# A nanobody against a Cyanophyceae anti-sigma factor antagonist

The nanobody covers a surface of loops and adjoining helices on an anti-sigma factor antagonist from Cyanophyceae. The loops present a histidine, a phenylalanine and leucines, while the helices mix nonpolar and polar side chains. All structures and changes in binding described here are computed, not measured.

Target sequence: MSTQILKIYQPATHLLSAADSDDLKGWVHASLQQGVHTLLLDLRNVLFMDSRGLALLLVAHKQAKKMGATLALCGVQEQVLMVLKLSNLHQLFPMYSSPEDYQTSVAS

Starting nanobody: QVQLVESGGGSVQPGESLRLSCQASGRLSSINLVAWYRQAPGKQRELVARIMNDGSTKYGDSAWGRFTISRDNTRNTVYLQMTSLNVEDTAVYYCNGIRVDPGNPLRPTEYWGRGTQVTVSS

Backbone model:
């Protein structure tokens, strides 16, 4: 059974948008400096996302990929999922129902 | 366009109550979520309470069962009833709203009021 380095961030905001840029980018940067394999973004509190929030996810995805890591999502709510699907970007992010679901899936 | 205007702030002594009002210039029923945040000097803004269109509520840790959020669509107003106030409740209180138009669900709009000061001191 392999052990994976995982970092989890849970935004407290109800709307993921440009205002979250510094916090999200800071978390991504700090996590990548620690050599993580997976960045798990737990969106359980995020009820809405606009196009600028989507752009932040794309930037975070590219930064993780550059460092050989994966940005995954969990807790994705109805409107956020709709935004990802209509933008044809839902396949870009591995998705899990919860952090526990992620940890179970990679332990096998 | 929606404007949110807070009122009801002021100076009170510990143990007293205040009711804050957030009045929407447009139809409150069109705003999916209304929240109260607060920010004390030198501290990060924190959620106090939120209320959804369907009446469901959530409270931040700072509310401690002392605060109640409610919604009156006929008056276009959201209230925050604060009881048992203490000095740690001193802050600027901000009203926040999030609206999602049915015709433009990919572009939520966020509104902030200018804030109302609450000061608790003896």
């Amino acid at each position: 059974m392999s052990t994976q380095i995982l970092k989890i961030y849970q935004p407290a905001t109800h709307l993921l948008s440009a205002a979250d840029s510094d916090d999200l980018k800071g978390w991504v940067h700090a996590s990548l400096q620690q050599g993580v394999h997976t960045l798990l973004l737990d969106l359980r509190n995020v009820l809405f996302m606009d196009s600028r929030g989507l752009a932040l996810l794309l930037v975070a995805h590219k930064q993780a990929k550059k460092m050989g890591a994966t940005l995954a999502l969990c807790g994705v709510q109805e409107q956020v999922l709709m935004v990802l699907k209509l933008s044809n970007l839902h396949q870009l992010f591995p998705m899990y129902s919860s952090p526990e679901d992620y940890q179970t899936s990679v332990a096998s | 366009q929606v404007q949110l205007v807070e009122s009801g702030g002021g100076s009170v002594q510990p143990g007293e109550s205040l009711r804050l009002s957030c009045q929407a210039s447009g139809r409150l029923s069109s705003i999916n979520l209304v929240a109260w945040y607060r920010q004390a000097p030198g501290k990060q803004r924190e959620l106090v309470a939120r209320i959804m269109n369907d009446g469901s509520t959530k409270y931040g840790d700072s509310a401690w069962g002392r605060f109640t959020i409610s919604r009156d669509n006929t008056r276009n107003t959201v209230y925050l009833q604060m009881t048992s106030l203490n000095v740690e409740d001193t802050a600027v209180y901000y009203c926040n709203g999030i609206r999602v138009d049915p015709g433009n669900p990919l572009r939520p709009t966020e509104y902030w009021g200018r804030g109302t000061q609450v000061t608790v001191s003896s």

Numbering runs sequentially along each chain and follows no antibody scheme. Initially, binder L33, L47 and R50 surround target H14, and binder I98 spans target H14, L15 and F48. Further along CDR3, the third binding loop, P105 and L106 reach target Q79, M82, V83 and L86. Each variant is built on the baseline, the best design so far.

## R50F and I98V

Together, R50F and I98V are predicted to weaken binding greatly. In the baseline, both positions touch target H14, and I98 also meets target L15 and F48. The variant has no reliably modelled placement, so the effects of removing a charge and shortening a nonpolar side chain cannot be traced.

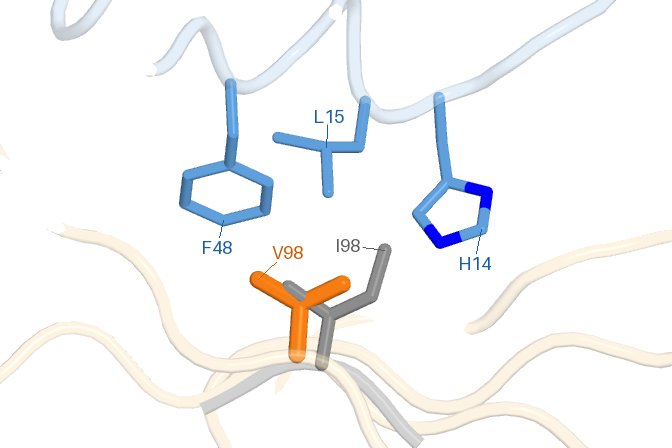
I98V is shown with target H14, L15 and F48, with the old side chain gray, the new one orange and target residues blue. Each close-up shows one of several predicted models, with close polar atoms joined by dashes; the text goes by what most predictions agree on, which may be fewer bonds.

## L33H and V100T

The variant with L33H and V100T underperforms severely in silico. Binder L33 and V100 lie against target H14 and F48, respectively. Making both more polar may spoil this packing, although the new complex is too uncertain to show it.

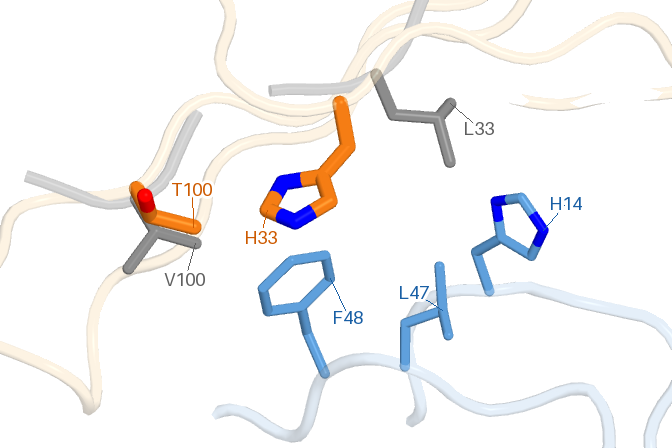
L33H and V100T appear beside target H14, L47 and F48.

## L33F and I98V

Combining L33F with I98V is expected to hurt. Both original residues touch target H14, and the variant yields no dependable contacts. Added bulk at one position apparently does not make up for a methyl group lost at the other.

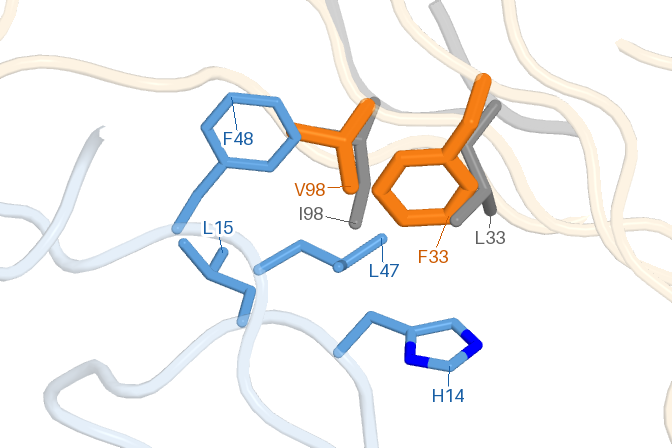
L33F and I98V are drawn with target H14, L15, L47 and F48.

## P105I and P108A

The predicted effect of P105I with P108A is positive, and this variant becomes the baseline. Binder I105 still touches target M82 but loses the backbone hydrogen bond to target Q79. A108 retains target L15 while giving up F48, M49 and D50. Binder K58 loses its hydrogen bond to target N45, and binder E110 leaves target L15.

Meanwhile, the backbones of binder L106 and target S51 form a new hydrogen bond. Proline restricts backbone geometry, so its removal may let CDR3 settle more favorably, although neither replacement is tested alone.

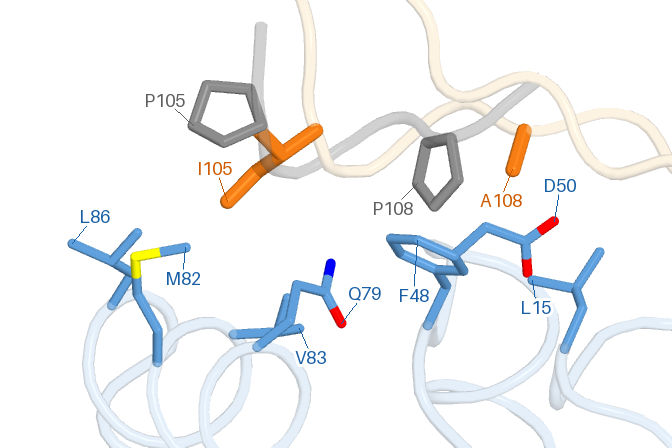
P105I and P108A are shown among target L15, F48, D50, Q79, M82, V83 and L86.

## N32R and A108S

Introducing N32R and A108S is predicted to weaken binding. Binder R32 rests on target F48, which asparagine only grazed, S108 stays against target L15, and binder R50 gains a hydrogen bond to target H14. These contacts do not explain the decline.

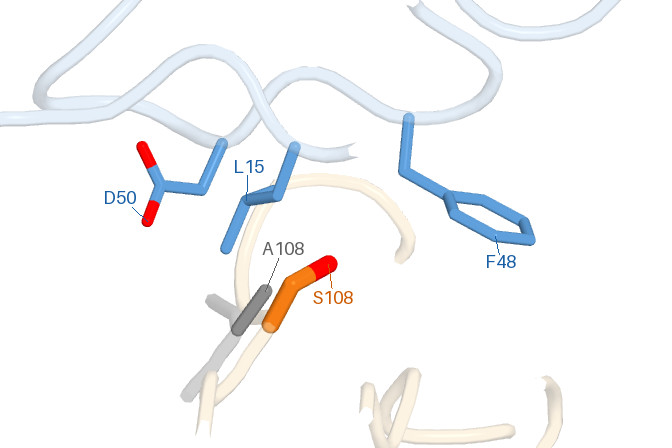
A108S appears with target L15, F48 and D50.

## S29A

S29A is predicted to be tolerated, with essentially no change, and is not carried forward. Neither side chain at this CDR1 position touches the target consistently, which probably explains the indifference. A hydrogen bond appears between binder R50 and target H14 without evident benefit.

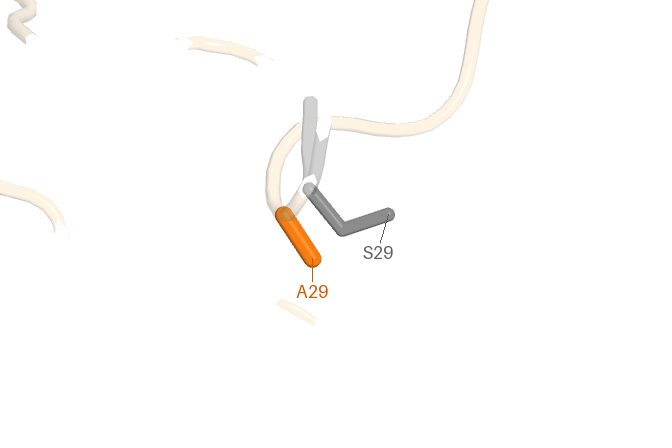
S29A is shown with no target residue near enough to draw.

## R50L and I98Q

Pairing R50L with I98Q is predicted to be highly damaging. Baseline R50 lies against target H14 and L47, and I98 against target H14, L15 and F48. The variant cannot be placed reliably. Plausible causes are a polar amide in largely nonpolar surroundings and the loss of arginine's reach.

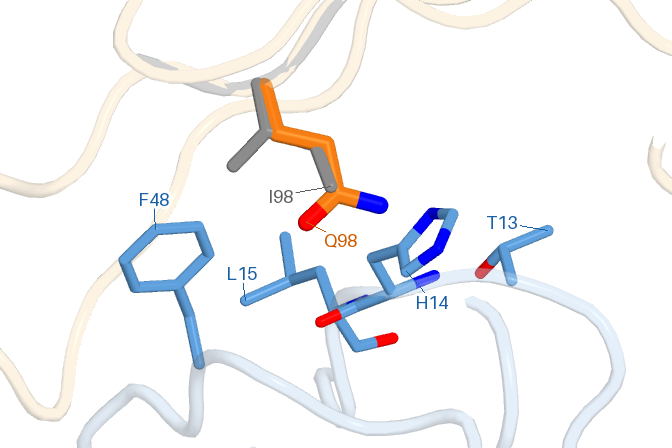
I98Q, superimposed on the baseline complex, is shown with target T13, H14, L15 and F48.

## L33S and I98Y

For L33S with I98Y, the predicted effect is strongly negative. Binder L33 and I98 both contact target H14 and F48 in the baseline, whereas the variant finds no convincing fit. Serine may leave a gap, and tyrosine may crowd the target loops.

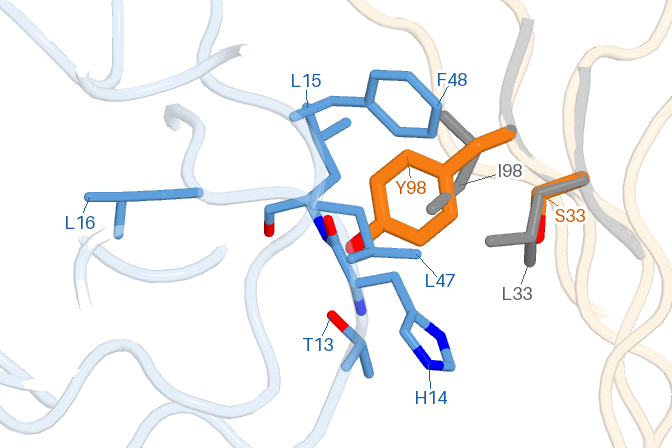
L33S and I98Y, overlaid on the baseline complex, appear with target T13, H14, L15, L16, L47 and F48.

## N32V and M52W

N32V plus M52W is expected to hurt badly. Binder N32 originally skims target F48, and M52 leans on target L47. The variant's contacts are uncertain, but tryptophan's rigid rings may be too large for a space occupied by flexible methionine.

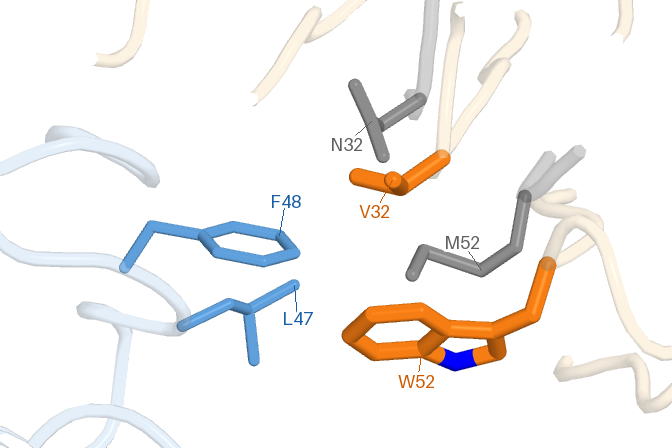
N32V and M52W are drawn beside target L47 and F48.

## I98L

On its own, I98L underperforms in silico. Leucine touches target H14, L15 and F48, just as isoleucine does. Because the two differ in branching rather than size, the result suggests that this site is sensitive to exact shape.

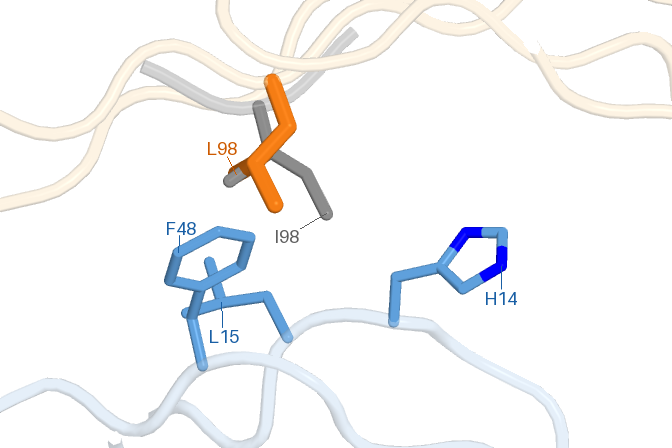
I98L is shown against target H14, L15 and F48.

## N32Q and A108P

N32Q with A108P has a negative predicted effect. Binder Q32 remains marginal to target F48, while the restored proline recovers target F48, M49 and D50. Binder R50 also gains a hydrogen bond to target H14, and E110 returns to target L15. Broader contact is evidently not enough: proline may constrain the loop unfavorably, or glutamine may carry the cost.

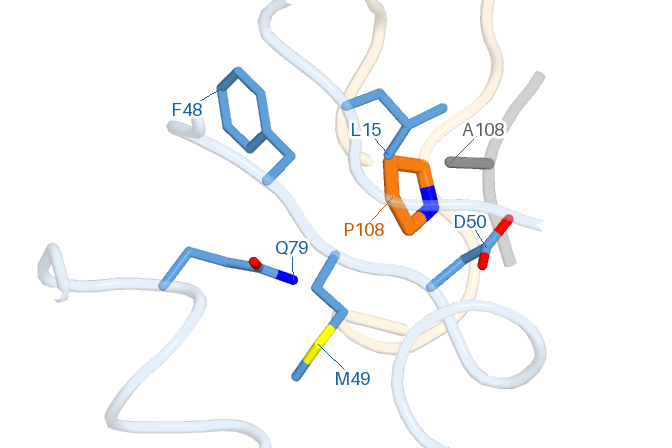
A108P appears among target L15, F48, M49, D50 and Q79.

## E110K

The charge reversal E110K is predicted to weaken binding. Lysine preserves a hydrogen bond to target T13 and adds contact with target L15, but binder L47 and R50 both lose their packing against target H14. That loss may outweigh the local gain.

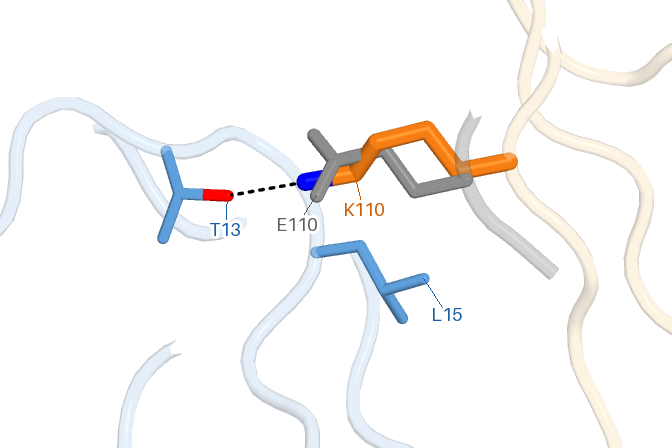
E110K is drawn with target T13 and L15.

## L33F and T109I

With L33F and T109I, the nanobody underperforms by a wide margin in silico. Baseline L33 meets target H14 and F48, while T109 only brushes target L15. No trustworthy arrangement emerges for the variant. Both variants containing F33 fare poorly, which suggests crowding, though neither isolates it.

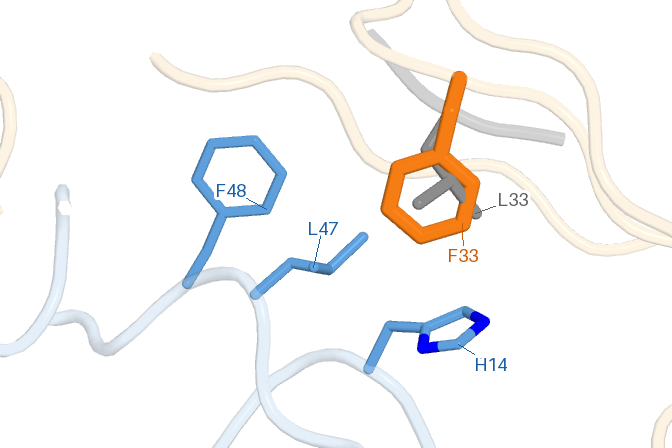
L33F is shown near target H14, L47 and F48.

## M52Q

M52Q is predicted to strengthen binding and joins the baseline. Glutamine keeps methionine's contact with target L47. Binder R50 gains a hydrogen bond to target H14, while L33 loses contact with target F48. A polar side chain of similar length may suit this position if it is partly exposed to water. The R50 bond alone is an unlikely explanation, since it also appears in variants that do not improve.

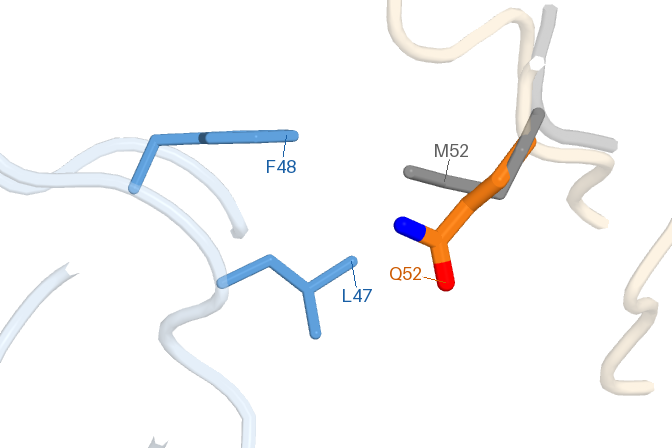
M52Q appears beside target L47 and F48.

## K58R and A108E

Adding K58R and A108E is predicted to be very damaging. In the current baseline, K58 hydrogen-bonds to target N45 and A108 touches target L15. The variant's placement is unresolved. Glutamate may put a charge against nonpolar surface, although arginine could also disturb the hydrogen bond.

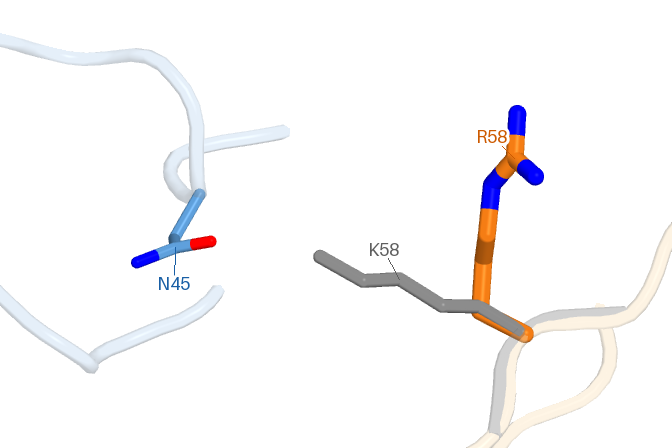
K58R, superimposed on the baseline complex, is shown with target N45.

## S30D and L106F

The variant carrying S30D and L106F outperforms the baseline in silico and replaces it. Binder F106 keeps the backbone hydrogen bond with target S51, and its packing shifts from target S51 and V83 to V83, L86 and S87. Neighboring I105 trades contact with target L86 for Q79. Binder position 30 has no consistent target contact before or after, so the aromatic ring lying along the helix is the likelier contributor, though its effect is not isolated.

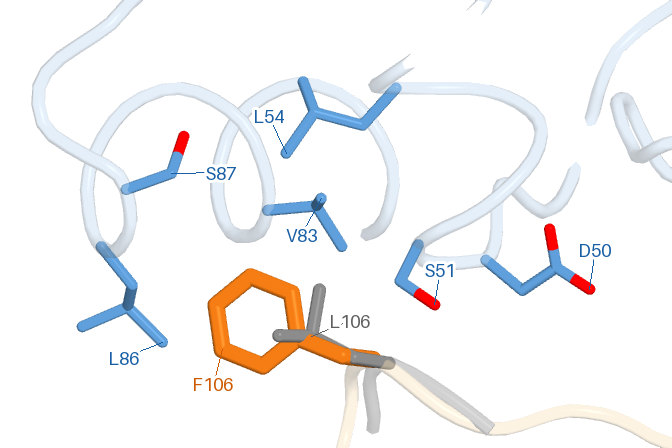
L106F is drawn among target D50, S51, L54, V83, L86 and S87.

## I98M

I98M alone is expected to hurt severely. Isoleucine fits against target H14, L15 and F48, whereas methionine leaves the complex without a credible arrangement. A longer, unbranched chain seems unable to reproduce that fit despite being nonpolar.

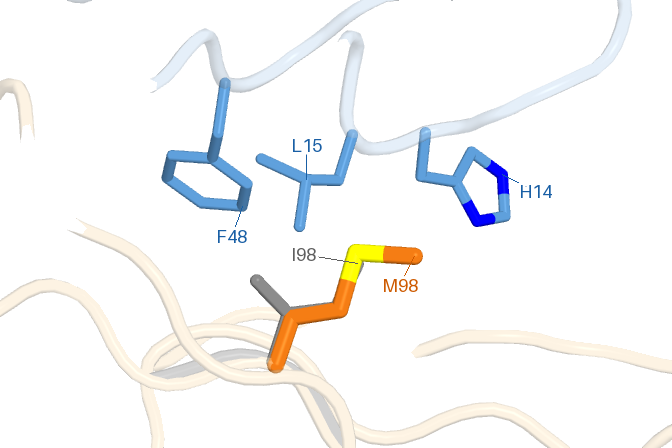
I98M, overlaid on the baseline complex, appears with target H14, L15 and F48.

## S30D, M52Q, P105I, P108A and L106F together

The best design overall carries these five replacements. It far outperforms the starting nanobody in silico, and its interface is predicted with confidence.

Final sequence: QVQLVESGGGSVQPGESLRLSCQASGRLSDINLVAWYRQAPGKQRELVARIQNDGSTKYGDSAWGRFTISRDNTRNTVYLQMTSLNVEDTAVYYCNGIRVDPGNIFRATEYWGRGTQVTVSS

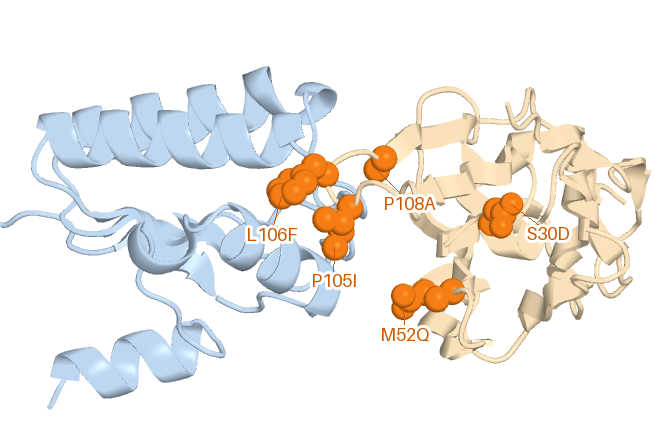
The whole final complex shows the target in pale blue, the binder in pale orange and side chains that differ from the start as orange spheres.

## What the predictions favor

At the target loops, the predictions favor closely fitting aliphatic side chains: binder L33, I98 and V100 against the patch formed by target H14, L15, L47 and F48. The evidence is clearest for isoleucine at 98, where even leucine and methionine fall short. Polar partners border this patch in the final model, with binder Y37 and R50 hydrogen-bonding to target H14, and binder K58 to target N45. Glutamine is preferred over methionine at binder position 52, and glutamate over lysine at 110.

At the target helices, the predictions favor large nonpolar side chains, with binder I105 against target Q79, M82 and V83, and binder F106 against target V83, L86 and S87. Backbone hydrogen bonds to target Q79 and S51 hold this stretch of CDR3, while the small binder A108 rests on target L15.

On the less certain evidence of paired replacements, the binder should avoid prolines at 105 and 108, polar or charged residues at 108, polar or aromatic residues at 33 and 98, nonpolar replacements for R50, and tryptophan at 52. Overall, the predictions favor a precise fit over simply touching more of the target.